# An antibody against the acidic face of ferredoxin 7

A tyrosine stands on a short helix lined with aspartates, offering an aromatic ring amid negative charge. It marks our binding site on ferredoxin 7 from Parabasalia, and the binder is an antibody Fv. Every structure and binding effect here is a model prediction, so experiments could tell a different story.

Target: MLASISRSAVKIHWTGKGCDKIVEGHNGETLLKIAERNKLPLPNACEGNRACATCQVYVNKGGDLLNEISDAEYDTLDYAVDLREQSRLACTCVLQTDDGEMDVVIPERCRNIDVSEFKKKKSIL

Starting antibody: VH: EVQLVQSGGGLVKPGGSLRLSCAASGITLSSQGTSWVRQAPGKGLEWVSVIKGSGSTYYADSVKGRFTISRDNSKNTLYLQMNSLRAEDTAVYYCARGSDLSQPYRPFDYWGQGTLVTVSS VL: DIQMTQSPSSLSASVGDRVTITCRASQSVRRRLNWYQQKPGKAPKLLIYAASTLQSGVPSRFSGSGSETEFTLTISSLHPDDFATYYCQQALRSDSLTFGQGTKVEIK

A model of the two together, with the target as the first chain:
């Protein structure tokens, strides 16, 4: 058996929305992809909408294992509900290593804006 | 415990060179941008340069072409190579960066102790 | 290049006074504005980030407000420990992080 030495992985403890799981992630994976393949209750409303904050998570531990937040991610986070200092967008958070531990919280609330509804509801300038 | 420990300052003549160092512990420098900020005697803070987590570098106009910021990830150490030094470069130089918990706001949570550079004939 | 201008450059105040410091940006910085306190011979200390969020451990007598181009730092009731120089700093983009020129708060 080679499980303990076959490869390293980031151990990610996910909590929130009734979730309490530890899953593995590898270098080059996004937090969103990891959540999706483990069927975690993280919203994904990025279909045709590149600037959505629905995949907000709180990275309480291990933020240094992720890529640095970009100006574009920060701009999108300005629209997040219940923004915290440890907020990130899971769709743009990419693991930079195969080793370490993370604590990630799925927020109870999120903002979900349909682009069609935005245009119909009129001029937000 | 996060510490930024600086070294490499001193007295140098105009046209000379110095390299400043900032050794980090308790935090990984490659996770975010880390900056140099300087303060001339009796004056305010002036942002000098940043190296981003990606390794991209940016400079204030006052130092472009003369200063080079760099980082050695294996030593978790930030450097500022200062060439063609002028009297107006005389200042206390700080290294500074944000914590990983405050990423979206990019404040300077952590500061080195400061290193004096004096440029004088 | 985003220029940050503070006013006043200095002020004299007594313990218990309400102090207000203004910072103006040459262009919108949204809410990406931080405030620092610095005492002589010491590195600056972060007080407020994101225009209005208090850093952990900072007394509640400090508050920040504003957005876009005009921001204020308020000390509701000045304490002896608050005599220092205060700086604003814009963080609109990660590639340029400029400071205001500072405001010195002195004992009257």
């Amino acid at each position: 058996m080679l499980a303990s030495i076959s490869r390293s992985a980031v151990k990610i403890h996910w909590t929130g929305k009734g979730c309490d799981k530890i899953v593995e992630g590898h270098n080059g994976e996004t937090l969103l992809k990891i959540a999706e393949r483990n069927k975690l209750p993280l919203p994904n409303a990025c279909e045709g909408n590149r600037a959505c904050a629905t995949c907000q998570v709180y990275v309480n531990k291990g933020g240094d294992l992720l890529n640095e937040i970009s100006d574009a991610e920060y701009d999108t986070l300005d629209y997040a509900v219940d923004l915290r200092e440890q907020s990130r967008l899971a769709c743009t958070c990419v693991l930079q290593t195969d080793d370490g531990e993370m604590d990630v919280v799925i927020p109870e609330r999120c903002r979900n804006i349909d682009v069609s509804e935005f245009k119909k509801k009129k001029s937000i300038l | 415990e996060v510490q930024l420990v600086q070294s490499g300052g001193g007295l140098v003549k105009p046209g000379g060179s110095l390299r400043l160092s900032c050794a980090a512990s308790g935090i990984t420098l490659s996770s975010q941008g880390t900056s140099w900020v300087r303060q001339a005697p009796g004056k305010g803070l002036e942002w000098v340069s940043v190296i981003k987590g990606s390794g991209s570098t940016y400079y204030a106009d006052s130092v472009k072409g003369r200063f080079t910021i760099s980082r050695d990830n294996s030593k978790n150490t930030l450097y500022l190579q200062m060439n063609s030094l002028r009297a107006e470069d005389t200042a206390v130089y700080y290294c500074a960066r944000g914590s990983d918990l405050s990423q979206p706001y990019r404040p300077f949570d952590y500061w080195g102790q400061g290193t004096l550079v004096t440029v004088s004939s | 290049d985003i220029q940050m201008t503070q006013s006043p450059s200095s002020l004299s105040a007594s313990v218990g006074d309400r102090v207000t410091i203004t910072c103006r940006a040459s262009q919108s910085v949204r809410r990406r504005l931080n405030w620092y306190q610095q005492k002589p011979g010491k590195a600056p200390k972060l007080l407020i980030y994101a225009a209005s969020t208090l850093q952990s451990g900072v007394p509640s007598r400090f508050s920040g407000s504003g957005s876009e181009t005009e921001f204020t730092l308020t000390i509701s009731s000045l304490h002896p420990d608050d005599f220092a120089t205060y700086y604003c700093q814009q963080a609109l983009r990660s590639d340029s992080l400029t400071f205001g020129q500072g405001t010195k708060v002195e004992i009257k």

Heavy and light chain residues carry H: and L:, while target residues have no prefix, so that tyrosine is Y74. Numbering is sequential along each chain. A script chooses the swaps, and each variant is compared with the baseline, the best design so far.

## The heavy chain around E68 and I69

In CDR-H2, H:K52 only grazes E68. True or false: H:K52N would cost the binder some binding.

Result: True, predicted binding falls, and the baseline stays. The model cannot place the variant reliably. Asparagine is shorter and uncharged, but so faint a contact does little to explain the loss.

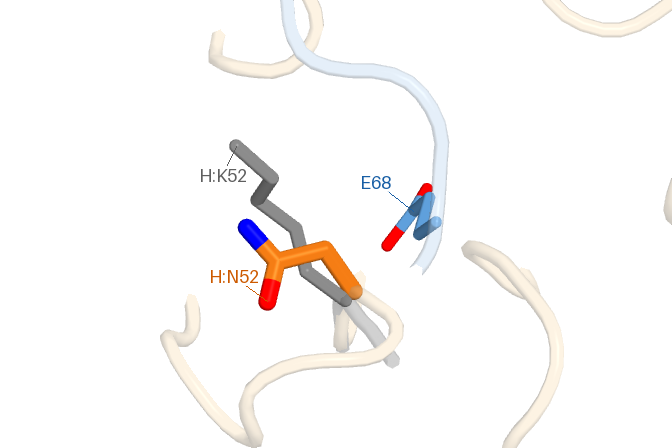
H:K52N near E68, overlaid on the baseline pose, with the old side chain gray, the new one orange and the target blue. Dashes in these pictures mark polar contacts in a single prediction; the discussion ignores those that don't recur across predictions.

In CDR-H3, H:Q103 hydrogen-bonds to R88. H:P104 rests against I69, Y74 and E85, with a backbone hydrogen bond to Y74. Does H:Q103Y + H:P104I change the hold on the target?

Result: Yes, it is predicted to hold better, and both swaps join the baseline. H:Y103 finds no consistent partner here, while H:I104 lies against I69 and Y74. Isoleucine plausibly suits that greasy patch, though either swap could be responsible.

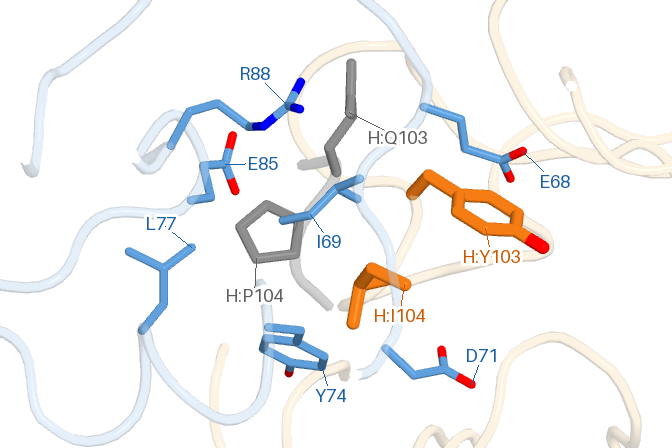
H:Q103Y + H:P104I with E68, I69, Y74, E85 and R88.

H:Q32, in CDR-H1, leans on E68. What happens to binding with H:Q32R?

Result: Predicted binding improves, and the swap is kept. Arginine still leans on E68, although it comes near the positive R88 and L:R93 loses a salt bridge to D75. Its charge probably suits the acidic surroundings.

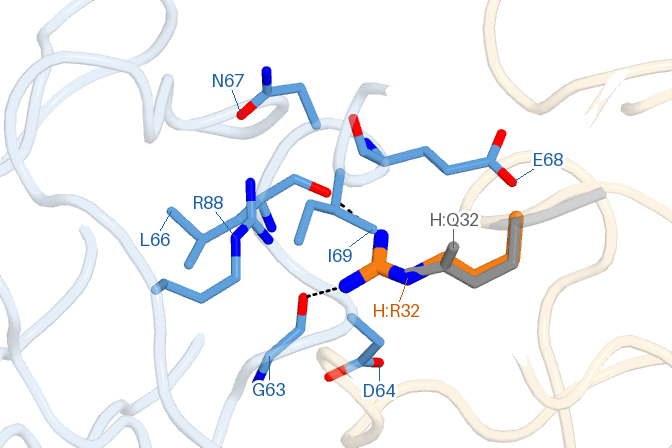
H:Q32R with D64, E68, I69 and R88.

## The acidic helix and the heavy chain loops

The backbone of H:G33 hydrogen-bonds to E68. In CDR-L1, L:R32 lies against Y74 and forms salt bridges with D75 and D78. True or false: H:G33R + L:R32D would weaken binding.

Result: True, predicted binding drops sharply, and the pair is discarded. No dependable pose emerges. Aspartate may be repelled by the helix, and arginine may crowd the space glycine leaves open.

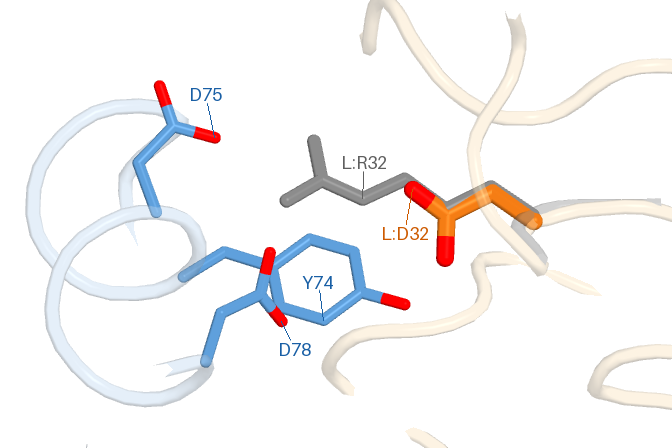
L:R32D beside Y74, D75 and D78, overlaid on the baseline pose.

In the current baseline, H:Y103 touches I69 and S87 and shares a backbone hydrogen bond with E85, while L:R32 keeps its helix contacts. Does H:Y103W + L:R32M change the hold?

Result: Yes, the predicted hold is far weaker, so the baseline stands. The binder's placement is uncertain. Methionine cannot form salt bridges and tryptophan may be too bulky, but their effects cannot be separated.

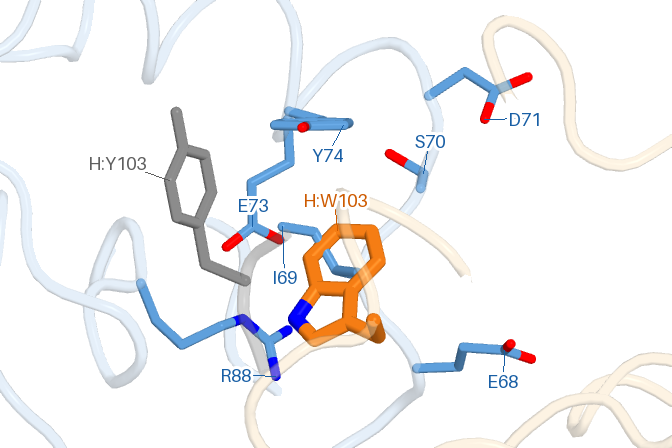
H:Y103W with I69, Y74 and R88, overlaid on the baseline pose.

H:K52 still brushes E68, and H:Y103 still meets I69, S87 and E85. What happens with H:K52Q + H:Y103L?

Result: Computed binding improves, and both swaps carry forward. H:L103 nestles against V59, G63, Q86 and R88, keeping the backbone bond to E85. H:I104 gains contact with I69 and H:Y105 with E85, and H:R106 moves its salt bridge from E85 to D71.

Leucine may fit better than a ring, though it shares the credit with H:Q52. That residue only skims E68, and its presence suggests the lysine's charge is dispensable.

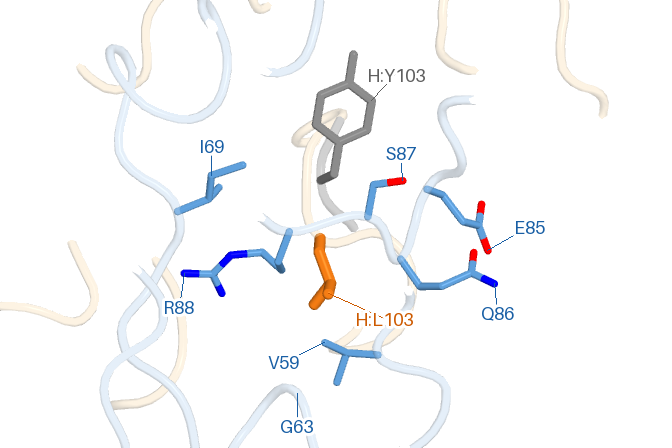
H:Y103L with V59, G63, E85, Q86 and R88.

H:R32 rests on E68, while L:T53 in CDR-L2 has no lasting target contact. True or false: H:R32Q + L:T53N would cost some binding.

Result: True, the predicted loss is large, and neither swap stays. H:Q32 touches D64 instead, and L:N53 has no steady partner. H:L101 picks up N60, but H:L103 loses its backbone bond to E85. Undoing the earlier arginine swap is the likelier cause.

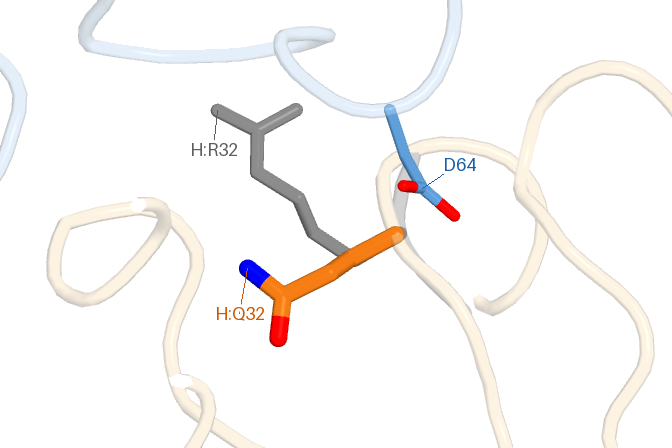
H:R32Q near D64, with the baseline overlaid on the variant's pose.

L:R32 spans Y74, D75 and D78, and the framework residue L:Y49 touches and hydrogen-bonds to E85. Does L:R32K + L:Y49D alter the grip?

Result: Yes, the modelled grip is much worse, and the baseline remains. The model settles on no convincing pose. Lysine keeps the charge but lacks arginine's flat, multi-bonding tip, and aspartate may repel E85. Either could matter.

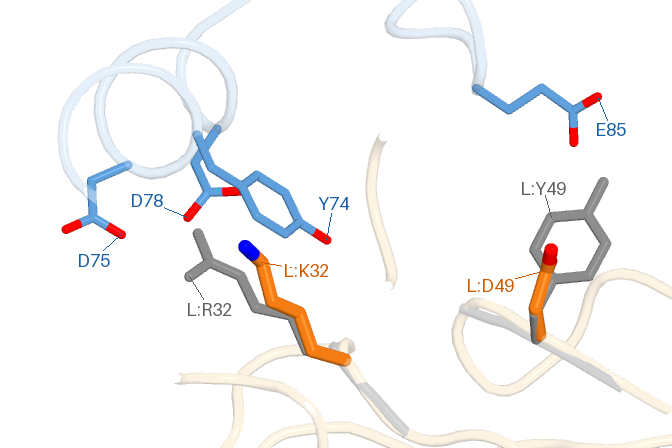
L:R32K + L:Y49D with Y74, D75, D78 and E85, overlaid on the baseline pose.

## The rim and the flanks of CDR-H3

L:T53 has no regular partner on the target. What happens with L:T53N alone?

Result: Predicted binding stays about level, and the baseline is unchanged. Asparagine makes no steady contact either. This points to H:R32Q as the main problem when the two are combined.

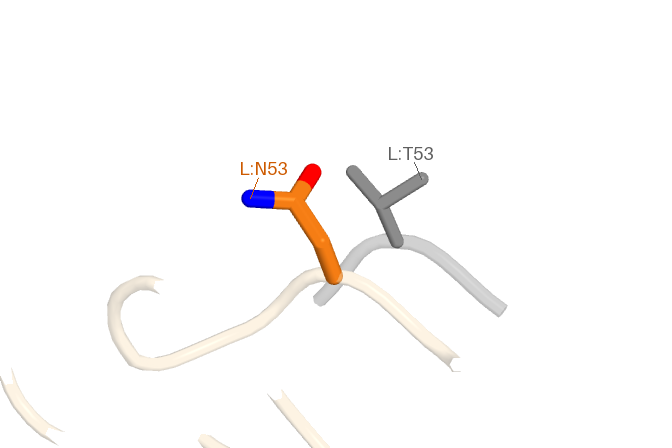
L:T53N, with no target residue close enough to draw.

H:D100 sits against D64 despite their matching charges, and H:Y105 lies on Y74 and E85. True or false: H:D100E + H:Y105L would reduce binding.

Result: True, computed binding falls steeply, and the pair is dropped. H:E100 hardly reaches D64, and H:L105 keeps Y74 but loses E85. Leucine may cover too little of the ring's footprint, though the other swap could contribute.

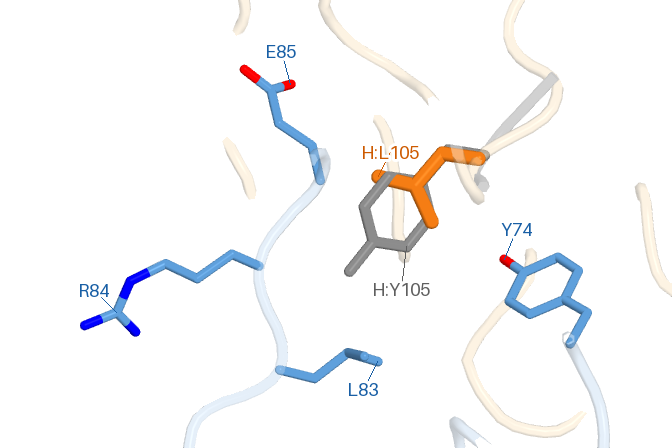
H:Y105L with Y74, L83, R84 and E85.

In CDR-L3, L:D95 sits close to the similarly negative D71. Does L:D95S change the hold?

Result: Yes, the predicted hold weakens, so aspartate stays. Serine makes no lasting contact, and L:R93 loses a salt bridge to D71. Perhaps the aspartate helps position that arginine, outweighing any repulsion.

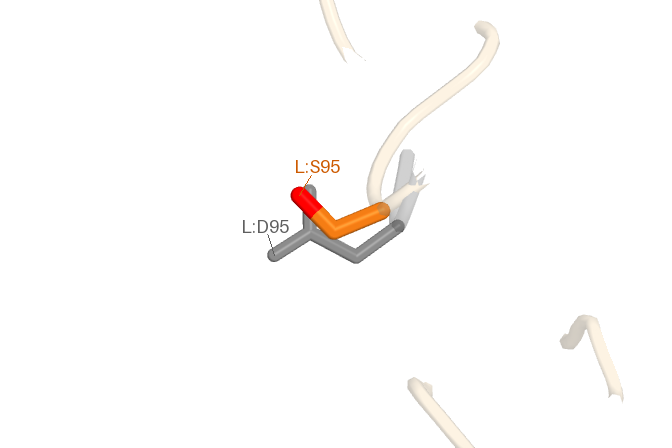
L:D95S, with no target residue within drawing range.

In CDR-H3, H:L101 lightly brushes E85 and Q86, and H:P107 has no steady contact. What happens with H:L101V + H:P107T?

Result: Predicted binding improves, and both swaps enter the baseline. Their own contacts are essentially unchanged, but H:R106 gains a hydrogen bond to the backbone of I69. The benefit may come indirectly, through the loop's shape.

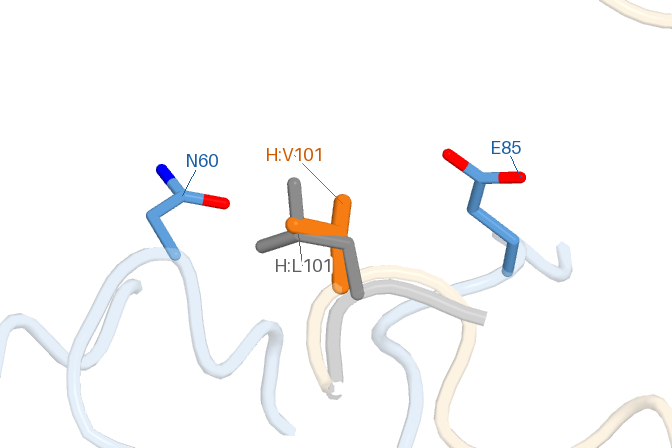
H:L101V near N60 and E85.

## Around Y74 and E85

L:R32 still engages Y74, D75 and D78, and L:Y49 hydrogen-bonds to E85. True or false: L:R32W + L:Y49A would cost some binding.

Result: True, predicted binding suffers badly, and the variant is set aside. The binder shifts. Tryptophan touches and hydrogen-bonds to Y74 but forms no salt bridges, and alanine loses E85. H:Y105 also leaves Y74, and H:R106 loses its bond to I69. The new contact apparently cannot replace the lost anchors.

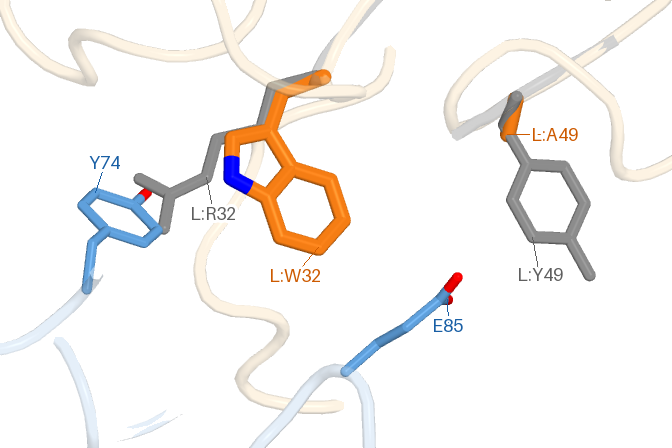
L:R32W + L:Y49A with Y74 and E85, the baseline overlaid on the variant's pose.

H:I104 now fits against I69, L83 and E85, with a backbone bond to E85. L:R93 just grazes D71. Does H:I104S + L:R93Y change the grip?

Result: Yes, the expected grip is far poorer, and the baseline holds. No trustworthy pose is found. Serine probably leaves the hydrophobic patch unfilled, although losing a positive charge near D71 may also hurt.

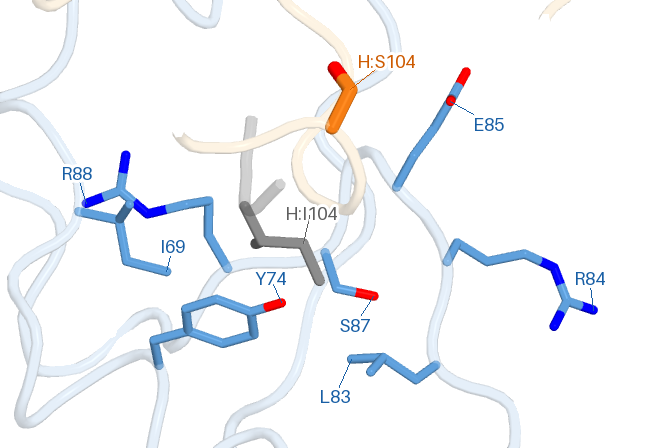
H:I104S with I69, Y74, L83 and E85, overlaid on the baseline pose.

H:Y105 rests on Y74 and E85. What happens with H:Y105E?

Result: Predicted binding deteriorates greatly, so tyrosine stays. The binder moves, leaving the glutamate against D75 and D78. Lost ring packing and repulsion from D78 are both plausible causes.

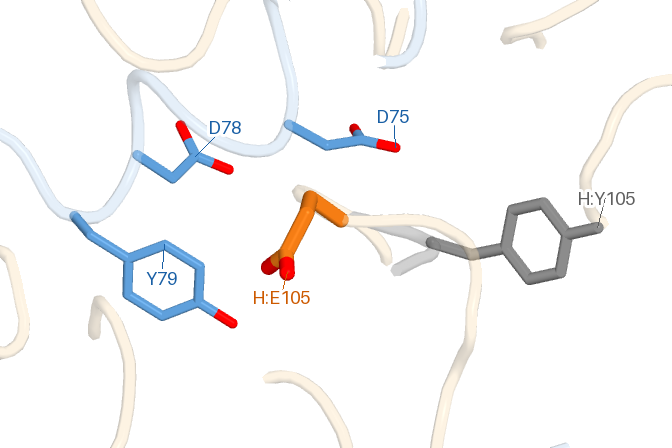
H:Y105E with D75, D78 and Y79, the baseline overlaid on the variant's pose.

## The whole interface

The best design carries H:Q32R + H:K52Q + H:L101V + H:Q103L + H:P104I + H:P107T. Its modelled interface is confident, and its predicted binding is far better than the starting antibody's.

Final antibody: VH: EVQLVQSGGGLVKPGGSLRLSCAASGITLSSRGTSWVRQAPGKGLEWVSVIQGSGSTYYADSVKGRFTISRDNSKNTLYLQMNSLRAEDTAVYYCARGSDVSLIYRTFDYWGQGTLVTVSS VL: DIQMTQSPSSLSASVGDRVTITCRASQSVRRRLNWYQQKPGKAPKLLIYAASTLQSGVPSRFSGSGSETEFTLTISSLHPDDFATYYCQQALRSDSLTFGQGTKVEIK

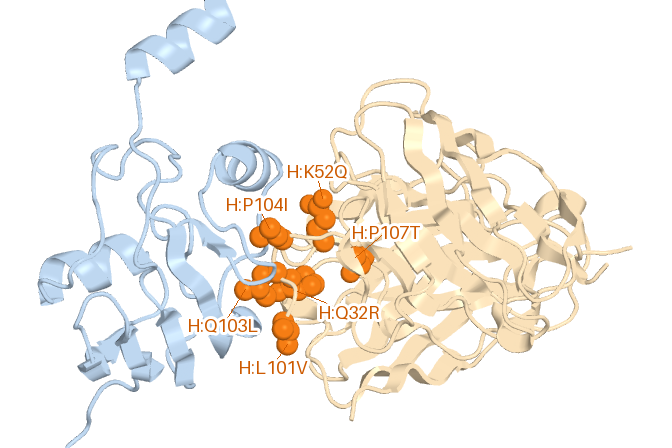
The final complex, target pale blue and binder pale orange, with side chains that differ from the start as orange spheres.

The predictions favor a hydrophobic CDR-H3 tip surrounded by positive charge. H:L103 reaches V59, H:I104 covers I69 and L83, and both bond to the backbone of E85. The ring of H:Y105 spans Y74 and E85, while L:Y49 hydrogen-bonds to E85.

Around that core, the models favor arginines: H:R32 at E68, H:R106 at D71, and L:R30 and L:R32 at D75 and D78. Every variant replacing L:R32 fares much worse, though each includes a second swap. The backbones of H:G33 and H:G53 hold E68, and L:S94 hydrogen-bonds to D71.

The predictions argue against adding acids near the helix, trimming the hydrophobic tip to small polar residues, or giving up salt bridges for bulk. They also caution against removing every like charge, since L:D95 does better than serine even beside D71.